Client: My target is the TCA17-like protein from Saccharomycetaceae: MSLVPCFVSLIDELDKPILIYVPNETENELNDVLKYNVLSNISLDYFESPLITWTSLDTKPLLKSIFQLEGVSVFGMLIKQTGLKIVIGFAQNTLNGGDDELKEIDQIFESVRKIYVRVKCNPLIANGDEISTVESLERKFDELFTSTEVEL

My starting design is a 64-residue minibinder: SRLEEIIRRALEQFFRFKRELLEKWRRARSEEERRLYERIIERLARAYARYIEEVLREARRAAQ

Modelled complex:
Amino acid sequence: MSLVPCFVSLIDELDKPILIYVPNETENELNDVLKYNVLSNISLDYFESPLITWTSLDTKPLLKSIFQLEGVSVFGMLIKQTGLKIVIGFAQNTLNGGDDELKEIDQIFESVRKIYVRVKCNPLIANGDEISTVESLERKFDELFTSTEVEL
Amino acid sequence: SRLEEIIRRALEQFFRFKRELLEKWRRARSEEERRLYERIIERLARAYARYIEEVLREARRAAQ
């Protein structure tokens, strides 16, 4: 049973949201989507905080548990070379506190990072084409986090 | 009404967030940590205010 986030947020170097992805594309209530947008938004203050070290001495990005609010545990990663911020939330009732949990979360972050790089490096997507970028990201995140029902 | 329910749920969610952040603020061990939670609370308030304004705007548009 794979761990599935309740949201994945990608934020650019100018703190502009690229995408907030919610894996259950089904019926989240309106206030649930609001909650995830708010959690992503407040994480920006943590990226700016001197209280958190975001890179190791060799400049490798560090996975950080940054806060828990409203039943969601929020983790973050800063890719300093590009300024990309990755914010991923997990419902606390899906986390068991086991030793392998951070490995699973780290694997999810690496998968998200790889997907982002593949989409940004896709020569068929014009630079600055935000709509195509978001559509491609959503499609790849659906493949990663949800069952695919029908090939189109 | 449906509009009133949407706004009520948003305000309840906002106050739950704020209560948790005030607890963190009260337990903070440094002025820097206190300022962090103060900024987060300000950001929280702005986000919910914008959301409620958008809900009201959409309700007016649908009534036309």
């Amino acid at each position: 049973m794979s761990l599935v986030p309740c949201f994945v947020s990608l934020i650019d170097e100018l703190d502009k949201p690229i995408l907030i992805y919610v894996p259950n594309e089904t019926e989240n209530e309106l206030n649930d989507v609001l909650k995830y947008n708010v959690l992503s938004n407040i994480s920006l203050d943590y990226f700016e905080s001197p209280l958190i070290t975001w890179t190791s001495l060799d400049t490798k990005p560090l996975l950080k548990s940054i806060f828990q609010l409203e039943g969601v545990s929020v983790f973050g990663m800063l890719i300093k070379q590009t300024g990309l911020k990755i914010v991923i939330g997990f419902a606390q009732n899906t986390l068991n506190g086991g030793d392998d949990e951070l490995k699973e979360i780290d694997q999810i972050f690496e998968s998200v990072r790889k997907i982002y790089v593949r989409v940004k490096c896709n020569p068929l997507i014009a630079n600055g084409d935000e709509i195509s970028t978001v559509e491609s990201l959503e499609r790849k995140f659906d493949e990663l986090f949800t069952s695919t029902e029908v090939e189109l | 009404s449906r509009l009133e329910e949407i706004i009520r749920r948003a305000l309840e969610q906002f106050f739950r967030f704020k209560r948790e952040l005030l607890e963190k603020w009260r337990r903070a061990r440094s002025e820097e940590e206190r300022r962090l939670y103060e900024r987060i609370i300000e950001r929280l308030a702005r986000a919910y205010a914008r959301y409620i304004e958008e809900v009201l705007r959409e309700a007016r548009r649908a009534a036309q």

How does it sit?

Consultant: Its two helices lie against the target's helical stretch from Leu30 to Tyr46. Binder helix 1 also reaches target Leu69 and Glu70, while helix 2 runs from target Leu51 past Asp45 and Ile42 to Leu34. Every structure and effect here comes from comparing computer predictions, not from measurement.

Client: In the binder, Arg9 pairs with target Glu29, Ile40 rests on target Ile42, Asp45 and Tyr46, and Ala47 grazes target Val38 and Asn41. Would Arg9→Ala/Ile40→Lys/Ala47→Leu hurt its grip?

Consultant: Yes, predicted binding is much weaker, with no reliable placement. Losing a salt bridge or putting a charge against target Ile42 could each contribute.

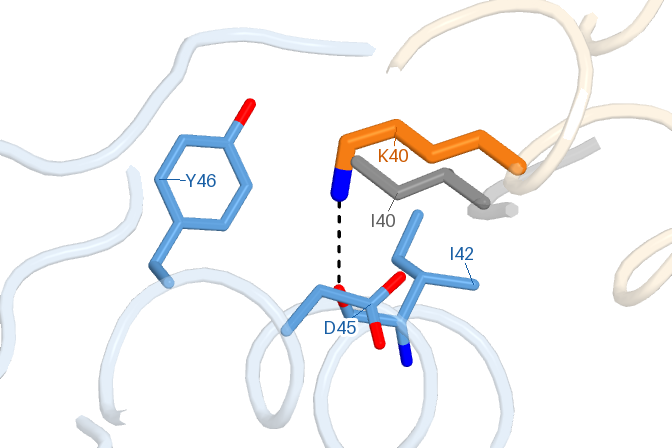
Ile40→Lys near target Ile42, Asp45 and Tyr46, with the old side chain gray, the new one orange and target residues blue. Only one of the repeated predictions is pictured each time, with dashes for its possible hydrogen bonds; the text goes by what most predictions agree on, which may be fewer bonds.

Client: Besides Arg9's pairing, binder Gln13 hydrogen-bonds to target Asn31's backbone, and binder Arg43 bonds to target Asn41 and Asp45. Is Arg9→Phe/Gln13→Asn/Arg43→Met predicted to improve on the parent sequence?

Consultant: No, it is a large step backward, and the model cannot settle on a complex. Removing two salt bridges while shortening a hydrogen-bonding side chain may be too much.

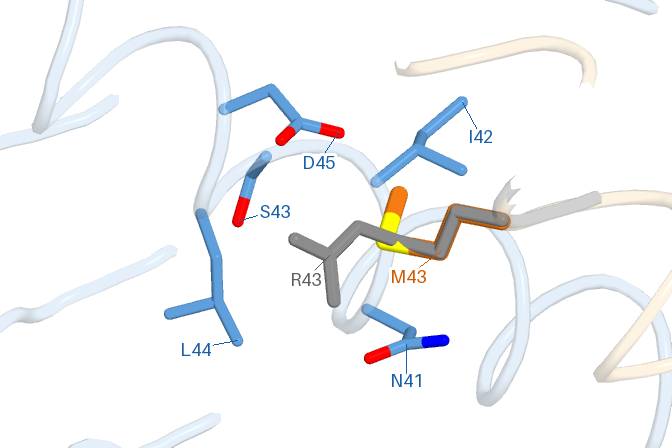
Arg43→Met, laid onto the parent's pose, beside target Asn41, Ile42 and Asp45.

Client: Quick check on Ile40→Tyr alone, at the contact with target Ile42, Asp45 and Tyr46: gain, loss or wash?

Consultant: A large predicted loss, without a trustworthy binding arrangement. This single mutation suggests the site has no room for an aromatic ring.

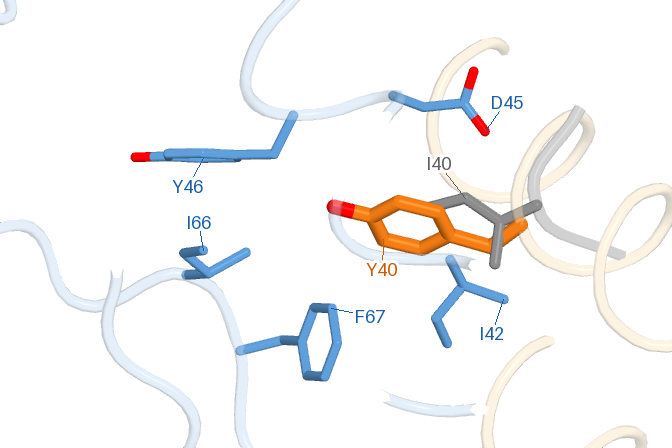
Ile40→Tyr with target Ile42, Asp45 and Tyr46.

Client: Ala47 in binder helix 2 hardly reaches target Val38 and Asn41. Would Ala47→Met make binding worse or better?

Consultant: Much better, by prediction. Methionine nestles against both residues, probably filling space that alanine leaves empty. This design becomes the parent sequence.

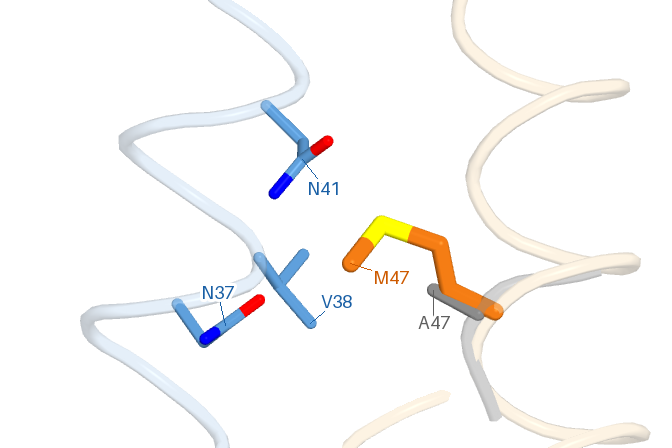
Ala47→Met beside target Asn37, Val38 and Asn41.

Client: Phe14 in binder helix 1 has no lasting target contact. Could Phe14→Ala weaken the interaction?

Consultant: Unlikely; predicted binding stays similar. Alanine makes no contact either, and binder Glu32 leaves target Pro50 at little apparent cost. The parent keeps Phe14.

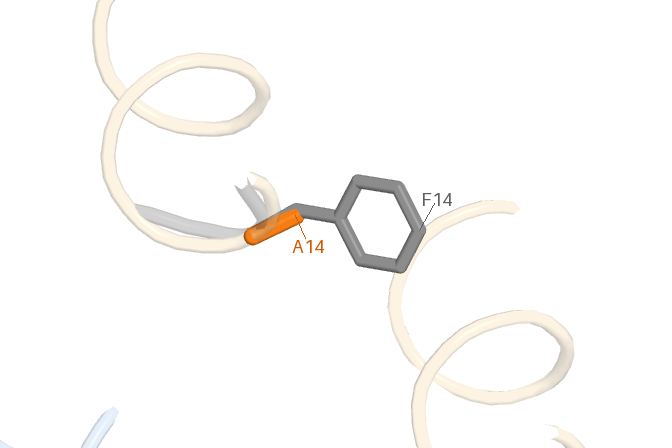
Phe14→Ala, with no target residue near enough to draw.

Client: Binder Glu20 touches target Leu69 and hydrogen-bonds to target Glu70's backbone. Binder Leu36 and Ile40 share target Asp45 and Tyr46. Would Glu20→Asn/Leu36→Gln/Ile40→Phe hurt?

Consultant: Yes, severely in the prediction, which finds no convincing fit. Phenylalanine may crowd the site as tyrosine seems to, though the other mutations could also matter.

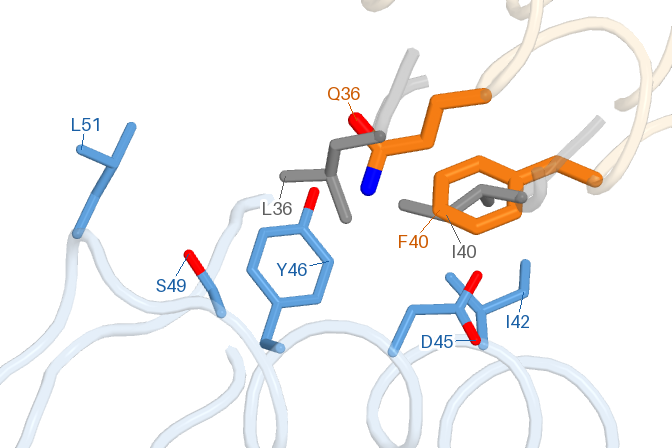
Ile40→Phe and Leu36→Gln near target Ile42, Asp45 and Tyr46.

Client: On binder helix 2, Glu33 touches target Leu51, Arg43 pairs with target Asp45, and Met47 covers target Val38 and Asn41. Is Glu33→Arg/Arg43→Lys/Met47→Phe an improvement?

Consultant: No, a big predicted setback. Arg33 still touches target Leu51, and Lys43 keeps the salt bridge and hydrogen-bonds to target Asn41. Phe47 trades target Asn41 for Leu34, so the ring may fit poorly, but these contacts don't explain so large a drop.

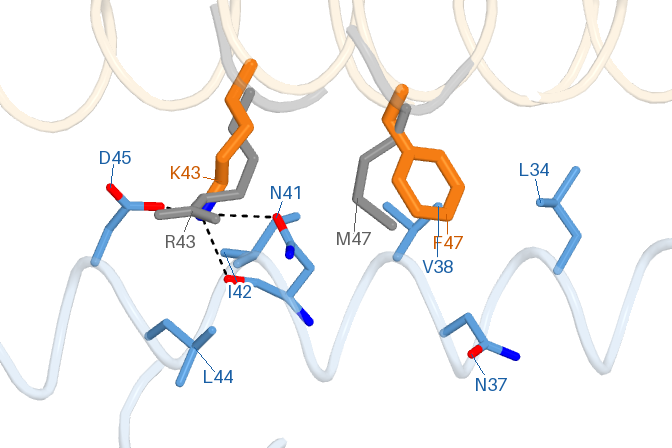
Arg43→Lys and Met47→Phe along target Leu34, Val38, Asn41 and Asp45.

Client: Binder Gln13 holds target Asn31, Arg43 holds target Asp45, and Leu44 only brushes target Val38 and Ile42. Gln13→Glu/Arg43→Glu/Leu44→Phe: gain, loss or wash?

Consultant: A heavy computed loss, with placement left uncertain. Glu43 would face target Asp45 with a like charge, a plausible but unisolated cause.

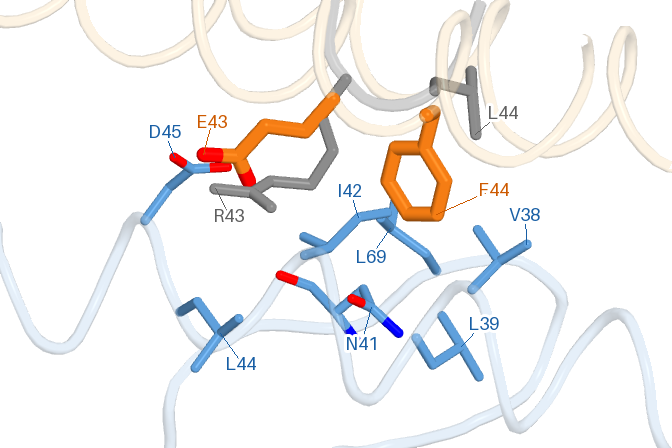
Arg43→Glu and Leu44→Phe, laid onto the parent's pose, near target Val38, Ile42 and Asp45.

Client: Binder Leu21 leans on target Leu69. Would Leu21→Phe be worse or better?

Consultant: Neither, the model says. The ring shifts to target Ile42, which binder Leu44 now also contacts. Meanwhile binder Gln13 and Glu20 lose their backbone hydrogen bonds, and binder Phe17 leaves target Leu39. Gains and losses seem to cancel, so Leu21 stays.

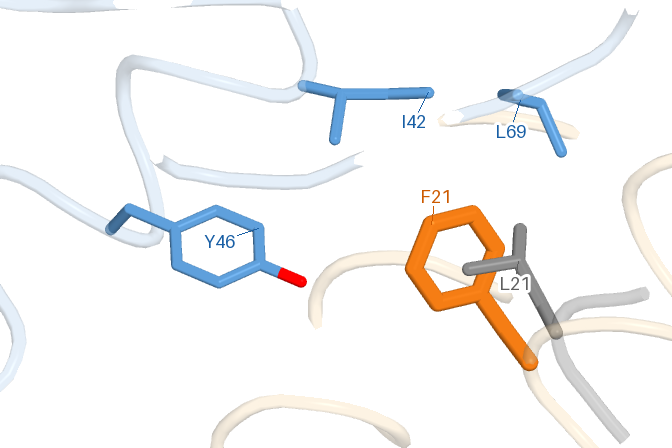
Leu21→Phe among target Ile42, Tyr46 and Leu69.

Client: Binder Arg16 pairs with target Glu70, Phe17 sits among target Lys35, Val38, Leu39, Leu69 and Glu70, and Met47 meets target Val38 and Asn41. Could Arg16→Ile/Phe17→Ala/Met47→Trp weaken binding?

Consultant: Yes, the predicted loss is large, and no dependable complex emerges. A missing salt bridge, an emptied hydrophobic site and a bulky tryptophan are all suspects.

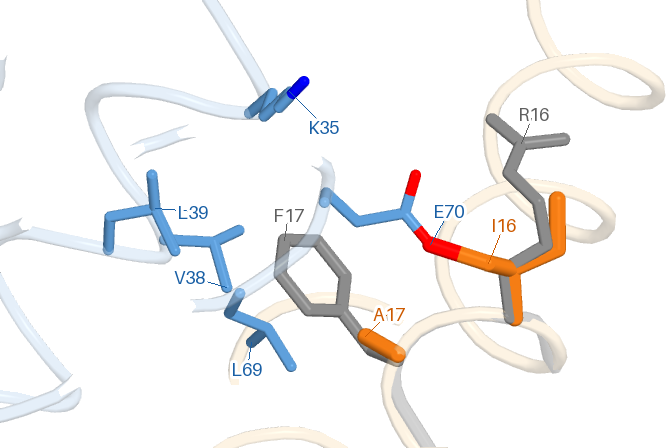
Phe17→Ala and Arg16→Ile facing target Lys35, Val38, Leu69 and Glu70.

Client: Would Arg43→Leu alone, where the binder meets target Asn41 and Asp45, hurt the grip?

Consultant: Yes, predicted binding falls sharply. Leucine lies against target Asn41 and Ile42 but cannot form the salt bridge to Asp45. A new hydrogen bond from binder Tyr51 to target Asn31 doesn't compensate. The charge pairing probably matters, though the lysine design shows it is no guarantee.

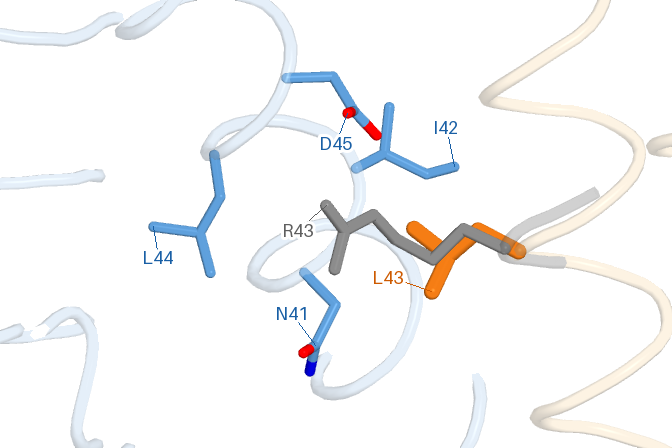
Arg43→Leu beside target Asn41, Ile42 and Asp45.

Client: In the parent, Arg9 now just skims target Asn31, Phe17 fills the site around target Lys35 and Leu69, and Ile40 meets target Ile42, Asp45 and Tyr46. Does Arg9→Glu/Phe17→Met/Ile40→Val improve on it?

Consultant: Yes, it is a predicted improvement and the new parent sequence. Glu9 hydrogen-bonds to target Asn31. Met17 keeps target Lys35, Leu69 and Glu70 while releasing Val38 and Leu39, and the smaller Val40 retains all three partners. The new bond may help, but no mutation can be credited separately.

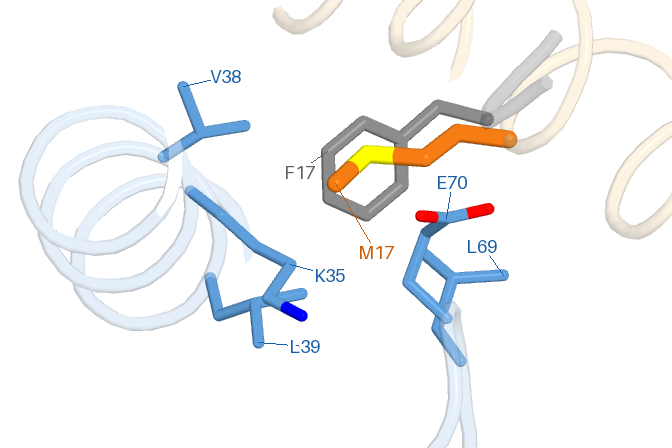
Phe17→Met among target Lys35, Val38, Leu39, Leu69 and Glu70.

Client: Binder Glu9 and Gln13 both bond to target Asn31, while Lys24 scarcely touches target Gln68. Glu9→Tyr/Gln13→Glu/Lys24→Glu: gain, loss or wash?

Consultant: A large predicted loss, and the binder sits differently. Tyr9 lands on target Asp58, Lys60, Pro61 and Gln81, while Glu13 and Glu24 pair with target Arg113 and Arg118, respectively. Those salt bridges apparently cannot replace the original interface.

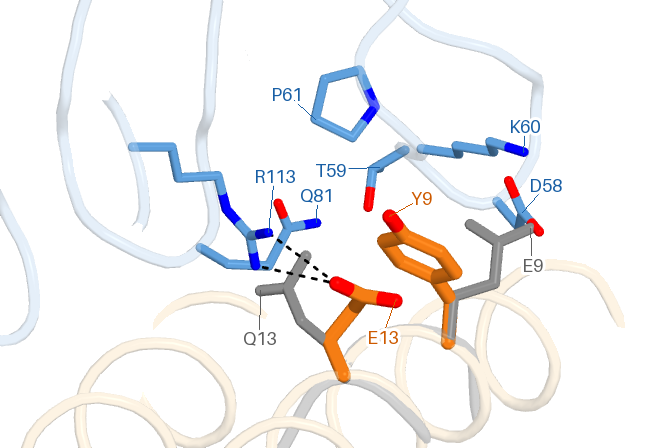
Glu9→Tyr and Gln13→Glu, with the old binder laid onto the new pose, near target Asp58, Lys60, Gln81 and Arg113.

Client: Binder Phe14 and Arg34 make no steady target contact, and Tyr51 rests on target Leu34. Would Phe14→Ala/Arg34→Lys/Tyr51→Phe be worse or better?

Consultant: Neither, by prediction, so the parent stands. Ala14 and Lys34 stay clear of the target. Phe51 touches target Leu30 and Leu34, suggesting the ring suffices without its hydroxyl.

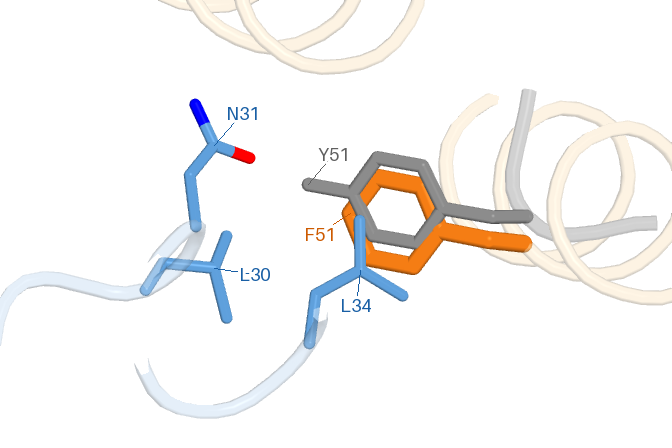
Tyr51→Phe next to target Leu30, Asn31 and Leu34.

Client: Binder Arg16 pairs with target Glu70, Arg39 is at the fringe of target Asp45, and Tyr48 covers target Leu34 and Val38. Could Arg16→His/Arg39→Asn/Tyr48→Ala weaken the interaction?

Consultant: Yes, the model expects weaker binding. His16 loses the salt bridge and Ala48 loses its contacts, either of which could be responsible. Asn39 meets target Asp45, and binder Phe14 and Met17 take up contacts on the uncovered patch, evidently without making up the difference.

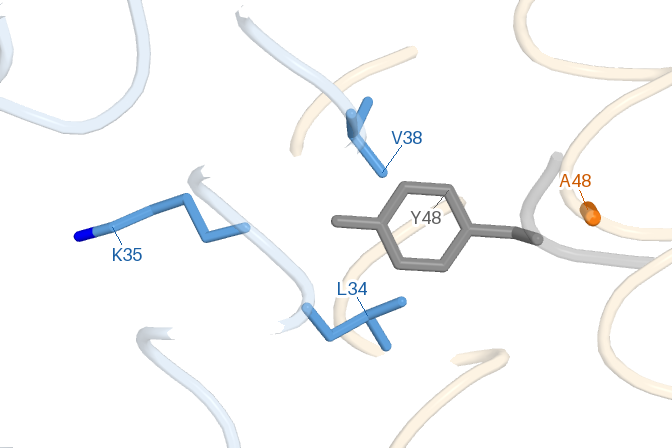
Tyr48→Ala beside target Leu34, Lys35 and Val38.

Client: Binder Leu44 brushes target Val38 and Ile42, Met47 lies on target Val38 and Asn41, and Tyr48 on target Leu34 and Val38. Would Leu44→Val/Met47→Arg/Tyr48→Ile hurt?

Consultant: Yes, greatly, according to the prediction. Arg47 keeps only target Asn41 and Ile48 only target Leu34. Binder Val44 and Met17 do reach target Val38, and binder Lys24 bonds to target Gln68's backbone. Still, a charge may be a poor substitute for methionine beside this hydrophobic patch.

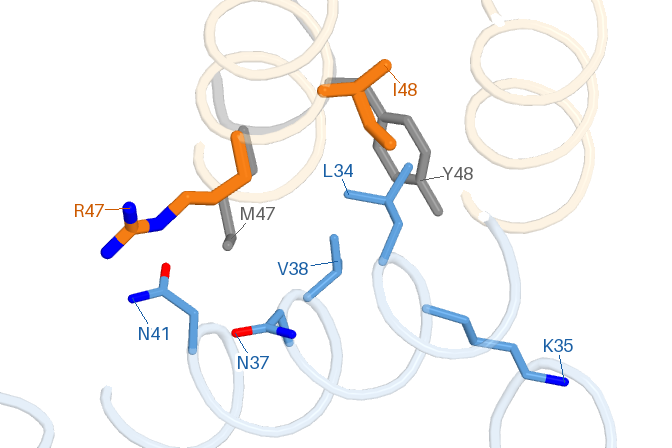
Met47→Arg and Tyr48→Ile along target Leu34, Val38 and Asn41.

Client: Which design is best overall?

Consultant: The one carrying Arg9→Glu/Phe17→Met/Ile40→Val/Ala47→Met, with a confidently modelled interface and far better predicted binding than the start: SRLEEIIREALEQFFRMKRELLEKWRRARSEEERRLYERVIERLARMYARYIEEVLREARRAAQ

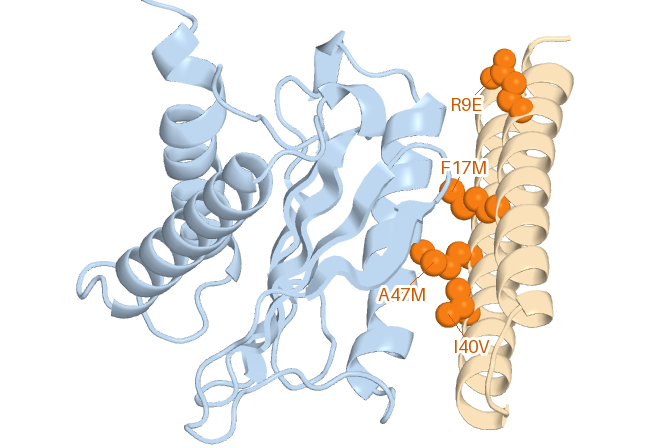
The final complex, with the target pale blue, the binder pale orange and the side chains that differ from the start as orange spheres.

Client: What does this target want from a binder?

Consultant: The single mutations give the clearest evidence. The predictions favor methionine at binder position 47 against target Val38 and Asn41, arginine at 43 facing target Asp45, and a compact branched residue, isoleucine or valine, at 40 against target Ile42 and Tyr46.

With less certainty, they favor hydrophobic side chains at binder 17 near target Leu69 and at 36 on target Tyr46, plus aromatic rings at 48 and 51 over target Leu34. The best design's polar anchors are Glu9 and Gln13 at target Asn31, and Arg16 and Glu20 at target Glu70. Binder Phe14 looks dispensable, and position 21 accepts leucine or phenylalanine.

The predictions argue against a ring at binder 40 or losing the positive charge at 43. Rings or a charge at 47 also appear unfavorable, though they occur only alongside other mutations.